Minibinder design against an RCK C-terminal domain-containing protein

The target was an RCK C-terminal domain-containing protein from Actinomycetota. Its binding site was a largely nonpolar surface formed by helices, strands and their connecting loops. All structures and binding effects described here were computed, and none was measured.

Target sequence: MPVVRETKLPGVGVRHDFTTEEGRDVGVLVYRDGRREIVAYNTDDPDACTTMVTLTSNDTQTMSELLGTSQVTESVGAVLHEIEGLGIEWLTVHTGSPAISTSIGDGAYRTRTGSSIVAVVRDDSTIPAPGPEFVFEEDDVIVAVGTLEGLAALHDLLAAS

Starting binder sequence (63 residues): RSKFEEAIEELAEELSPEERKLFQEFVDSGFDPELFAKLIKNVSPRHKPALYKIYAVHIVLNQ

This is the structural model for those sequences.
Amino acid sequence: MPVVRETKLPGVGVRHDFTTEEGRDVGVLVYRDGRREIVAYNTDDPDACTTMVTLTSNDTQTMSELLGTSQVTESVGAVLHEIEGLGIEWLTVHTGSPAISTSIGDGAYRTRTGSSIVAVVRDDSTIPAPGPEFVFEEDDVIVAVGTLEGLAALHDLLAAS
Amino acid sequence: RSKFEEAIEELAEELSPEERKLFQEFVDSGFDPELFAKLIKNVSPRHKPALYKIYAVHIVLNQ
Repeated sequence: MPVVRETKLPGVGVRHDFTTEEGRDVGVLVYRDGRREIVAYNTDDPDACTTMVTLTSNDTQTMSELLGTSQVTESVGAVLHEIEGLGIEWLTVHTGSPAISTSIGDGAYRTRTGSSIVAVVRDDSTIPAPGPEFVFEEDDVIVAVGTLEGLAALHDLLAAS
Repeated sequence: RSKFEEAIEELAEELSPEERKLFQEFVDSGFDPELFAKLIKNVSPRHKPALYKIYAVHIVLNQ
């Protein structure tokens, strides 16, 4: 039975290792500051490892999404792209966002960005198709659809100082 | 059949029997928002991205 092995590295962090079904040993070193390193081991020398890439906490989120993407998810994404080059993004309302305590109607996000808000994830709940009266709170995750430019504009509005 | 309808059928084939029942209710309802919220809460996390994208396509096509 494949088991993830844990090795504590004092002063550095914790490394988790497993063996792939192809027989390669792969490790993830989690640093105290939240960075992660993906390492691979030499098949001919099991004591030798090579850092393949270093990921920030944000990079880890992106990698997790990419590794979890199914063929169906990609197929539906292609349908969105065929409709005027649209994409979908998950945008977090961070502490200090000017969107906090502002309704969707007052923020006029669709008019200002061309992007549509599909749903809001709050706590353990999804609020689909929120109306103009819906008010954002800190840590809301906005699911939005739009062009690359429209979604970038929405991201900037949510982050604006 | 449209590519959107094909994608819906592909997802249905990947769902467990219980998940598929909820998904079919959601689709048969014409993509009812309350059924979407119920469906998202009850599916495996690996299916959530596809579901949000399907809902987004529905929203865009009906604007």

In the starting model, the binder's fourth helix lay across the target's helical residues Thr73, Val76 and Leu80 and its strand residues Trp90, Val118 and Val145. The binder's first helix met target Val72, Val76 and Glu82, and its third met target Pro128. All substitutions were in the binder. Each design was made from and compared with the parent sequence, meaning the best one up to that point.

1. Arg46Lys, in the fourth helix, scored about level with the parent sequence. Neither side chain made steady contact with the target, and the positive charge was conserved, so the interface had little to register. Arg46 was kept.

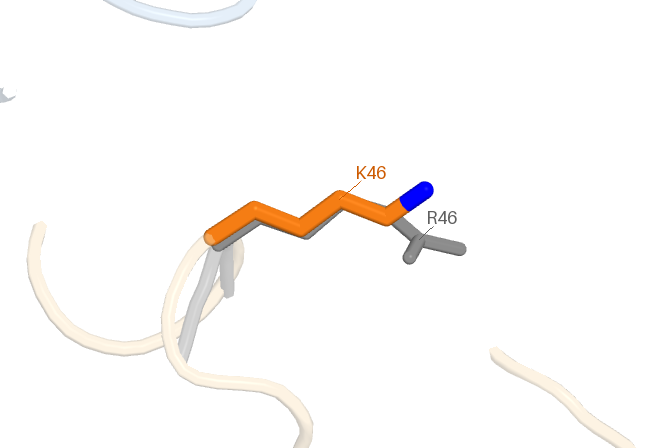
Arg46Lys, with no target residue near enough to draw; close-ups show the old side chain in gray, the new one in orange and target residues in blue. These views use one predicted model apiece and draw its polar contacts as dashes; the description keeps to bonds found in a majority of the models.

2. Lys3Tyr and Glu14Trp, both in the first helix, were together expected to reduce affinity. Lys3 had formed a salt bridge with target Glu82, whereas the uncharged tyrosine only grazed target Val79. Trp14 rested on target Val72, as the glutamate had, and binder Phe36 gained contact with target Thr126. The lost charge pair was a plausible cause, although the substitutions were not tested separately. Both were discarded.

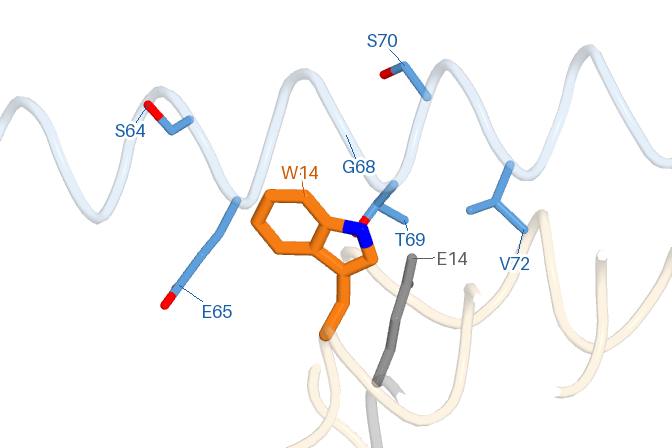
Glu14Trp beside target Ser64, Glu65, Gly68, Thr69, Ser70 and Val72.

3. Ala7Ile with Lys53Asn gave a predicted loss. In the first helix, Ile7 kept alanine's contact with target Val76 and added Ser75. In the fourth, Asn53 still met target Val76 and Ile88 but no longer packed against Thr73. Lysine's long hydrocarbon stem may have covered this patch better than a short amide, but the pair alone could not establish that. Neither was kept.

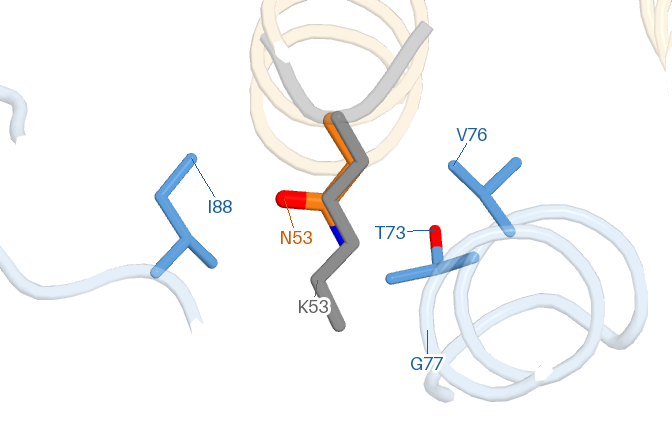
Lys53Asn with target Thr73, Val76, Gly77 and Ile88.

4. Phe36Ala, in the third helix, was computed to be unfavorable. The phenylalanine had lightly touched target Thr126 and Pro128, and alanine made no steady contact. Binder Tyr55 also lost target Val118, while binder Ile59 gained it and binder Arg46 reached target Glu65. These shifts suggested that the ring helped position its neighbors. Phe36 stayed.

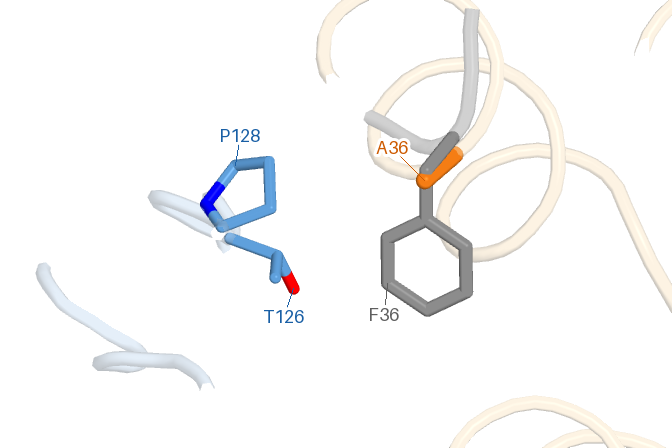
Phe36Ala near target Thr126 and Pro128.

5. Glu10Met left predicted affinity essentially unchanged. The first-helix glutamate had brushed target Val72 and Ser75, while methionine packed against Gln71 and Val72. Extra nonpolar contact here apparently offered no net benefit, and the substitution was not adopted.

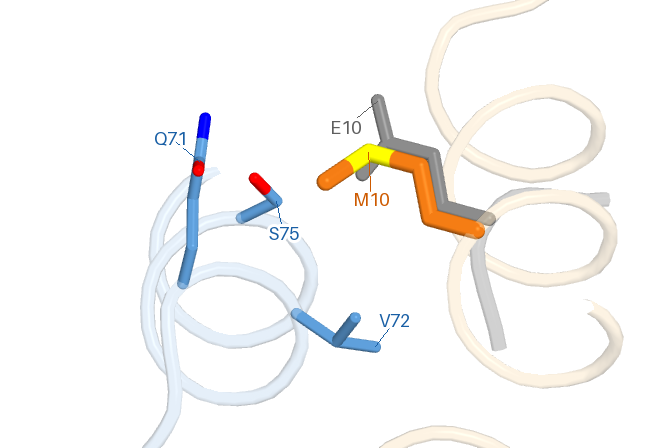
Glu10Met with target Gln71, Val72 and Ser75.

6. Val60Trp, near the end of the fourth helix, was expected to enhance affinity greatly. Valine had packed against target Leu86 and Val145, and tryptophan kept both while extending to Gly146. Because glycine has no side chain, it can leave room for a flat ring to lie against the backbone. The indole probably covered nonpolar surface that valine was too small to reach. This design became the parent sequence.

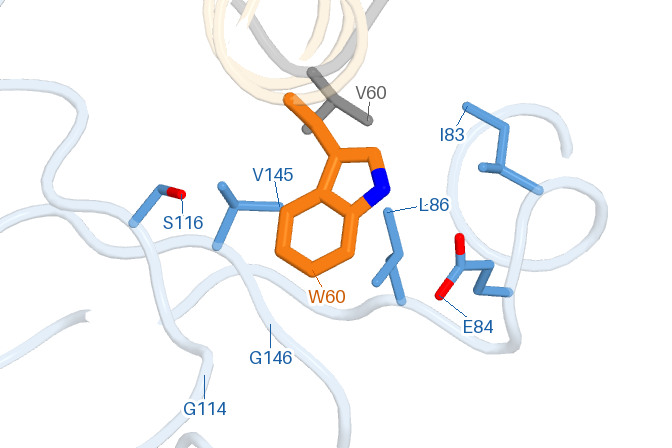
Val60Trp among target Ile83, Glu84, Leu86, Gly114, Ser116, Val145 and Gly146.

7. Leu61Gln made no appreciable difference to predicted affinity. Leucine, next along the same helix, had packed against target Ile83, which glutamine only skimmed. Binder Ala7 also lost its packing on target Val76. Both contacts appeared dispensable, but the parent sequence was left as it was.

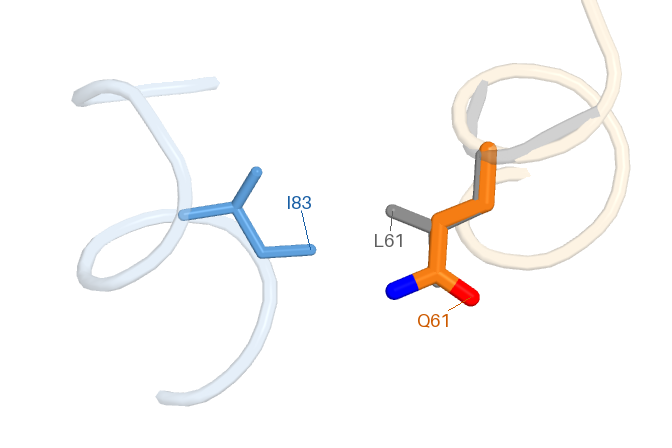
Leu61Gln beside target Ile83.

8. Val57Trp, in the fourth helix, scored below the parent sequence. The tryptophan kept valine's contacts with target Val79 and Leu80 and added Val76, but binder Ala7 and Ile54 both lost Val76. Binder Lys3 gave up its salt bridge with target Glu82 and packed on Ile83 instead. Binder Glu14 gained a hydrogen bond to target Ser70, and binder Pro33 reached target Ala129. Such widespread rearrangement suggested that the ring was too bulky for an already occupied space. Val57 was retained.

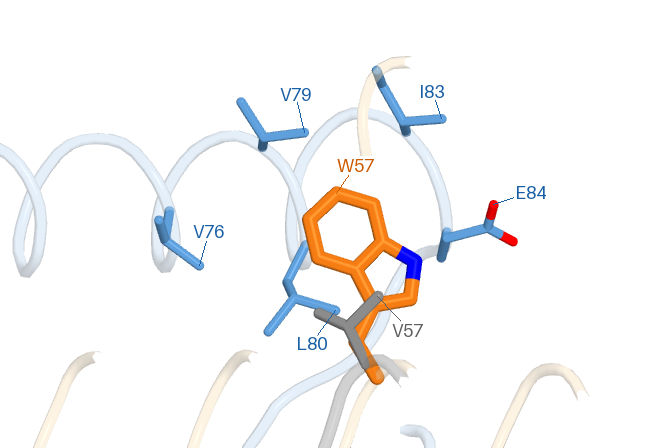
Val57Trp against target Val76, Val79, Leu80, Ile83 and Glu84.

9. Pro33Lys and Pro49Lys together produced a predicted gain. In the third helix, Lys33 packed on target Pro128 just as proline had. In the fourth, Pro49 had only grazed target Glu65 and Thr73, whereas Lys49 lay against Trp90. Lysine can offer an aromatic ring both a hydrocarbon stem and a positive charge, and replacing prolines may also have eased the helices' backbone geometry. Neither substitution could be credited alone. Both joined Trp60 in the new parent sequence.

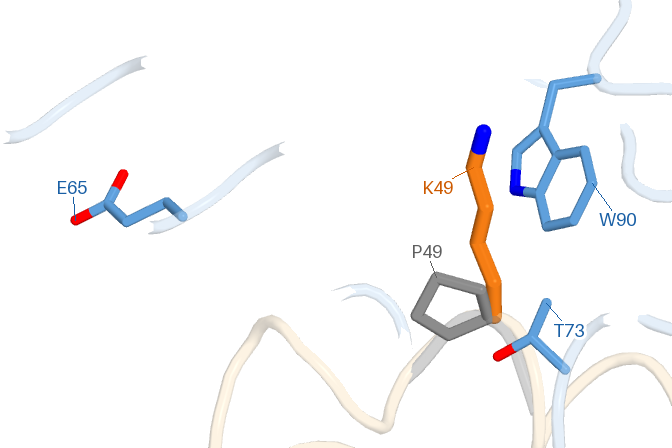
Pro49Lys with target Glu65, Thr73 and Trp90.

10. Glu14Asp was computed to be neutral. The shorter side chain kept both the negative charge and the first helix's contact with target Val72, so the extra methylene seemed unimportant. Glu14 remained.

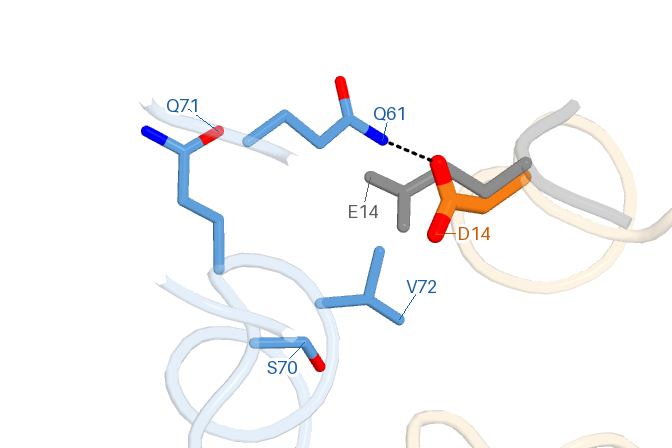
Glu14Asp near target Gln61, Ser70, Gln71 and Val72.

11. Combining Arg46Asn with Tyr52Lys, both in the fourth helix, brought a large predicted loss. The binder could no longer be placed reliably, so its new contacts were unknown. In the parent sequence, Arg46 had only brushed target Gly68, Ser70 and Thr73. Tyr52 had packed against target Trp90, Thr126 and Val143 and hydrogen-bonded to Thr126, which made its replacement the likelier cause, though this design did not isolate it. Both substitutions were dropped.

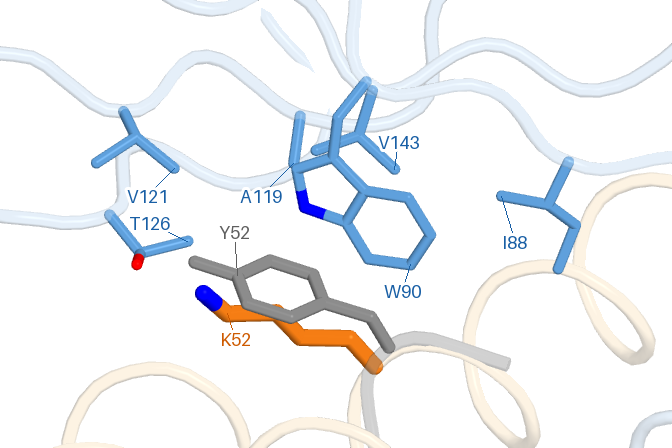
Tyr52Lys with target Ile88, Trp90, Ala119, Val121, Thr126 and Val143.

12. Phe36Gln scored far below the parent sequence. Glutamine still met target Pro128, as phenylalanine had, but binder Ile40 lost its packing on target Thr126. That modest change did not explain the size of the effect. Taken with the alanine result, it suggested a need for a large nonpolar group, perhaps to support the third helix. Phe36 was again kept.

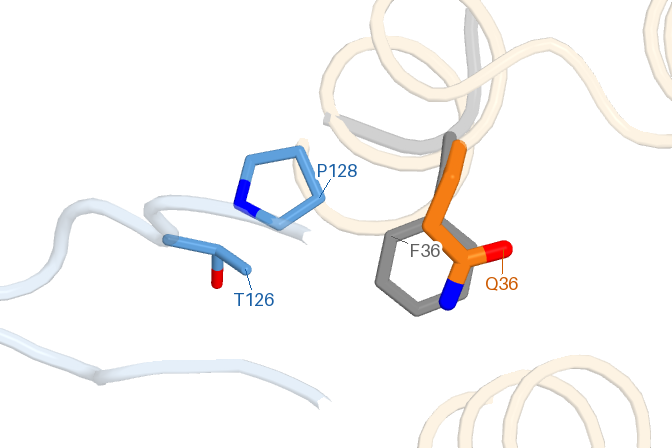
Phe36Gln beside target Thr126 and Pro128.

13. Ile59Asn, in the fourth helix, was expected to reduce affinity. Isoleucine had lightly touched target Ser116, Ile117, Val118 and Ala129, and asparagine grazed only Val118. The neighboring binder Trp60 exchanged its contact with target Gly146 for one with Ser116. Ile59 may therefore have helped seat the indole while covering nonpolar surface itself, and it was retained.

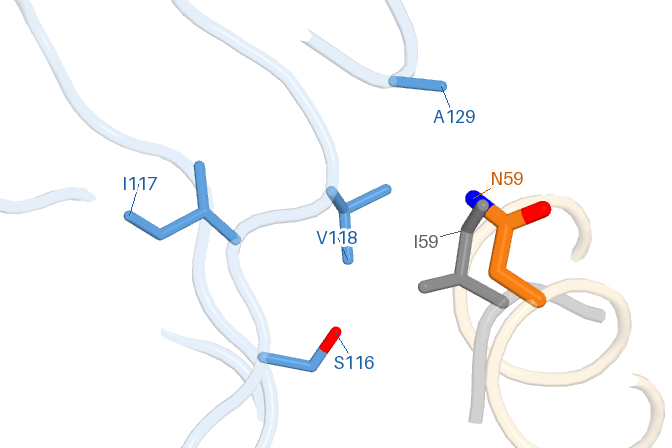
Ile59Asn with target Ser116, Ile117, Val118 and Ala129.

14. Tyr52Met together with Trp60Asn was computed to be highly unfavorable. Met52 kept target Trp90 and Val143 and added Ala119, but lost the packing and hydrogen bond with Thr126. Asn60 scarcely reached target Leu86 and Val145 and left Gly146. Binder Lys53 exchanged target Leu80 for Trp90, binder Tyr55 lost target Val118, and binder Glu10 lost a hydrogen bond to target Ser75. With two aromatic groups removed from the fourth helix at once, the effect could not be apportioned. The design was set aside.

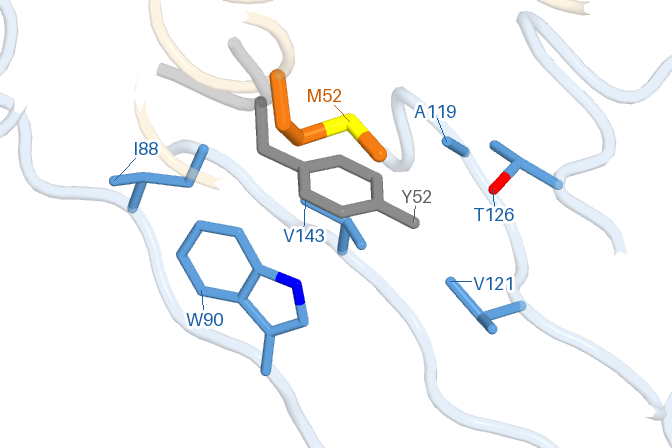
Tyr52Met among target Ile88, Trp90, Ala119, Val121, Thr126 and Val143.

15. Ala7Ile, this time alone, scored on a par with the parent sequence. Alanine had only skimmed target Val72 and Val76. Isoleucine packed against Ser75, Val76 and Val79, but binder Glu10 lost its hydrogen bond to Ser75, possibly offsetting the added packing. This pointed to Lys53Asn as the likelier liability in design 3, although the parent sequence had since changed. Ala7 stayed.

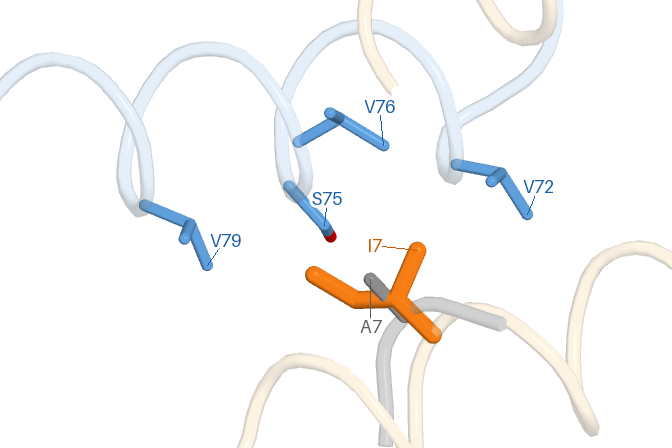
Ala7Ile with target Val72, Ser75, Val76 and Val79.

16. Tyr52Gln was expected to reduce affinity sharply, and no dependable model of the complex emerged. Glutamine can form hydrogen bonds but lacks the ring that had packed against target Trp90, Thr126 and Val143. This single substitution showed the model's dependence on Tyr52, consistent with designs 11 and 14. It was not carried forward.

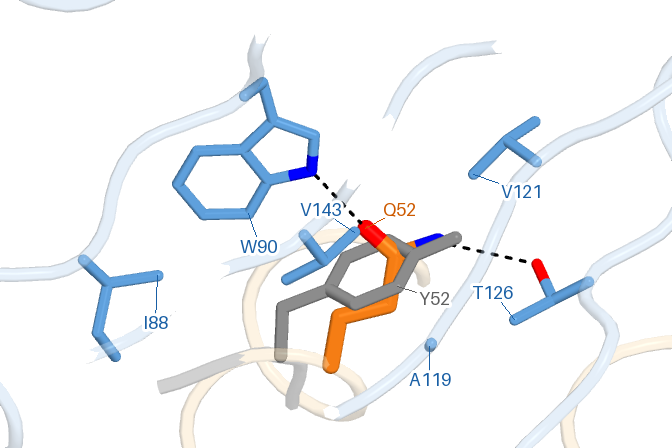
Tyr52Gln with target Ile88, Trp90, Ala119, Val121, Thr126 and Val143.

The best overall was design 9, carrying Pro33Lys, Pro49Lys and Val60Trp. It scored far above the starting binder, and its interface was predicted with confidence.

Final binder sequence: RSKFEEAIEELAEELSPEERKLFQEFVDSGFDKELFAKLIKNVSPRHKKALYKIYAVHIWLNQ

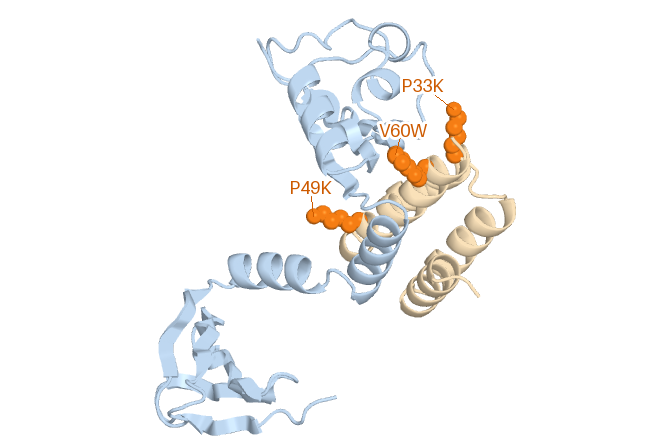
The whole final complex, with the target in pale blue, the binder in pale orange and side chains that differ from the start as orange spheres.

The predictions favored a binder whose fourth helix carried two aromatic anchors: tyrosine at position 52, packed on target Trp90 and Val143 and hydrogen-bonded to Thr126, and tryptophan at 60, over target Leu86, Val145 and Gly146. Around these they favored a compact nonpolar residue at 57 against target Leu80, and nonpolar support from binder Phe36 and Ile59. Lysines at 33 and 49 were favored as a pair, the latter meeting target Trp90. Evidence for binder Lys53 across the target's helix and for the binder Lys3 salt bridge to target Glu82 was less direct. Binder positions 7, 10 and 61 tolerated the changes tried, and 14 and 46 accepted conservative ones, all without predicted gain. The computed results argued against replacing Tyr52, shrinking Phe36, putting polar amides at 36 or 59, and crowding position 57 with a large ring.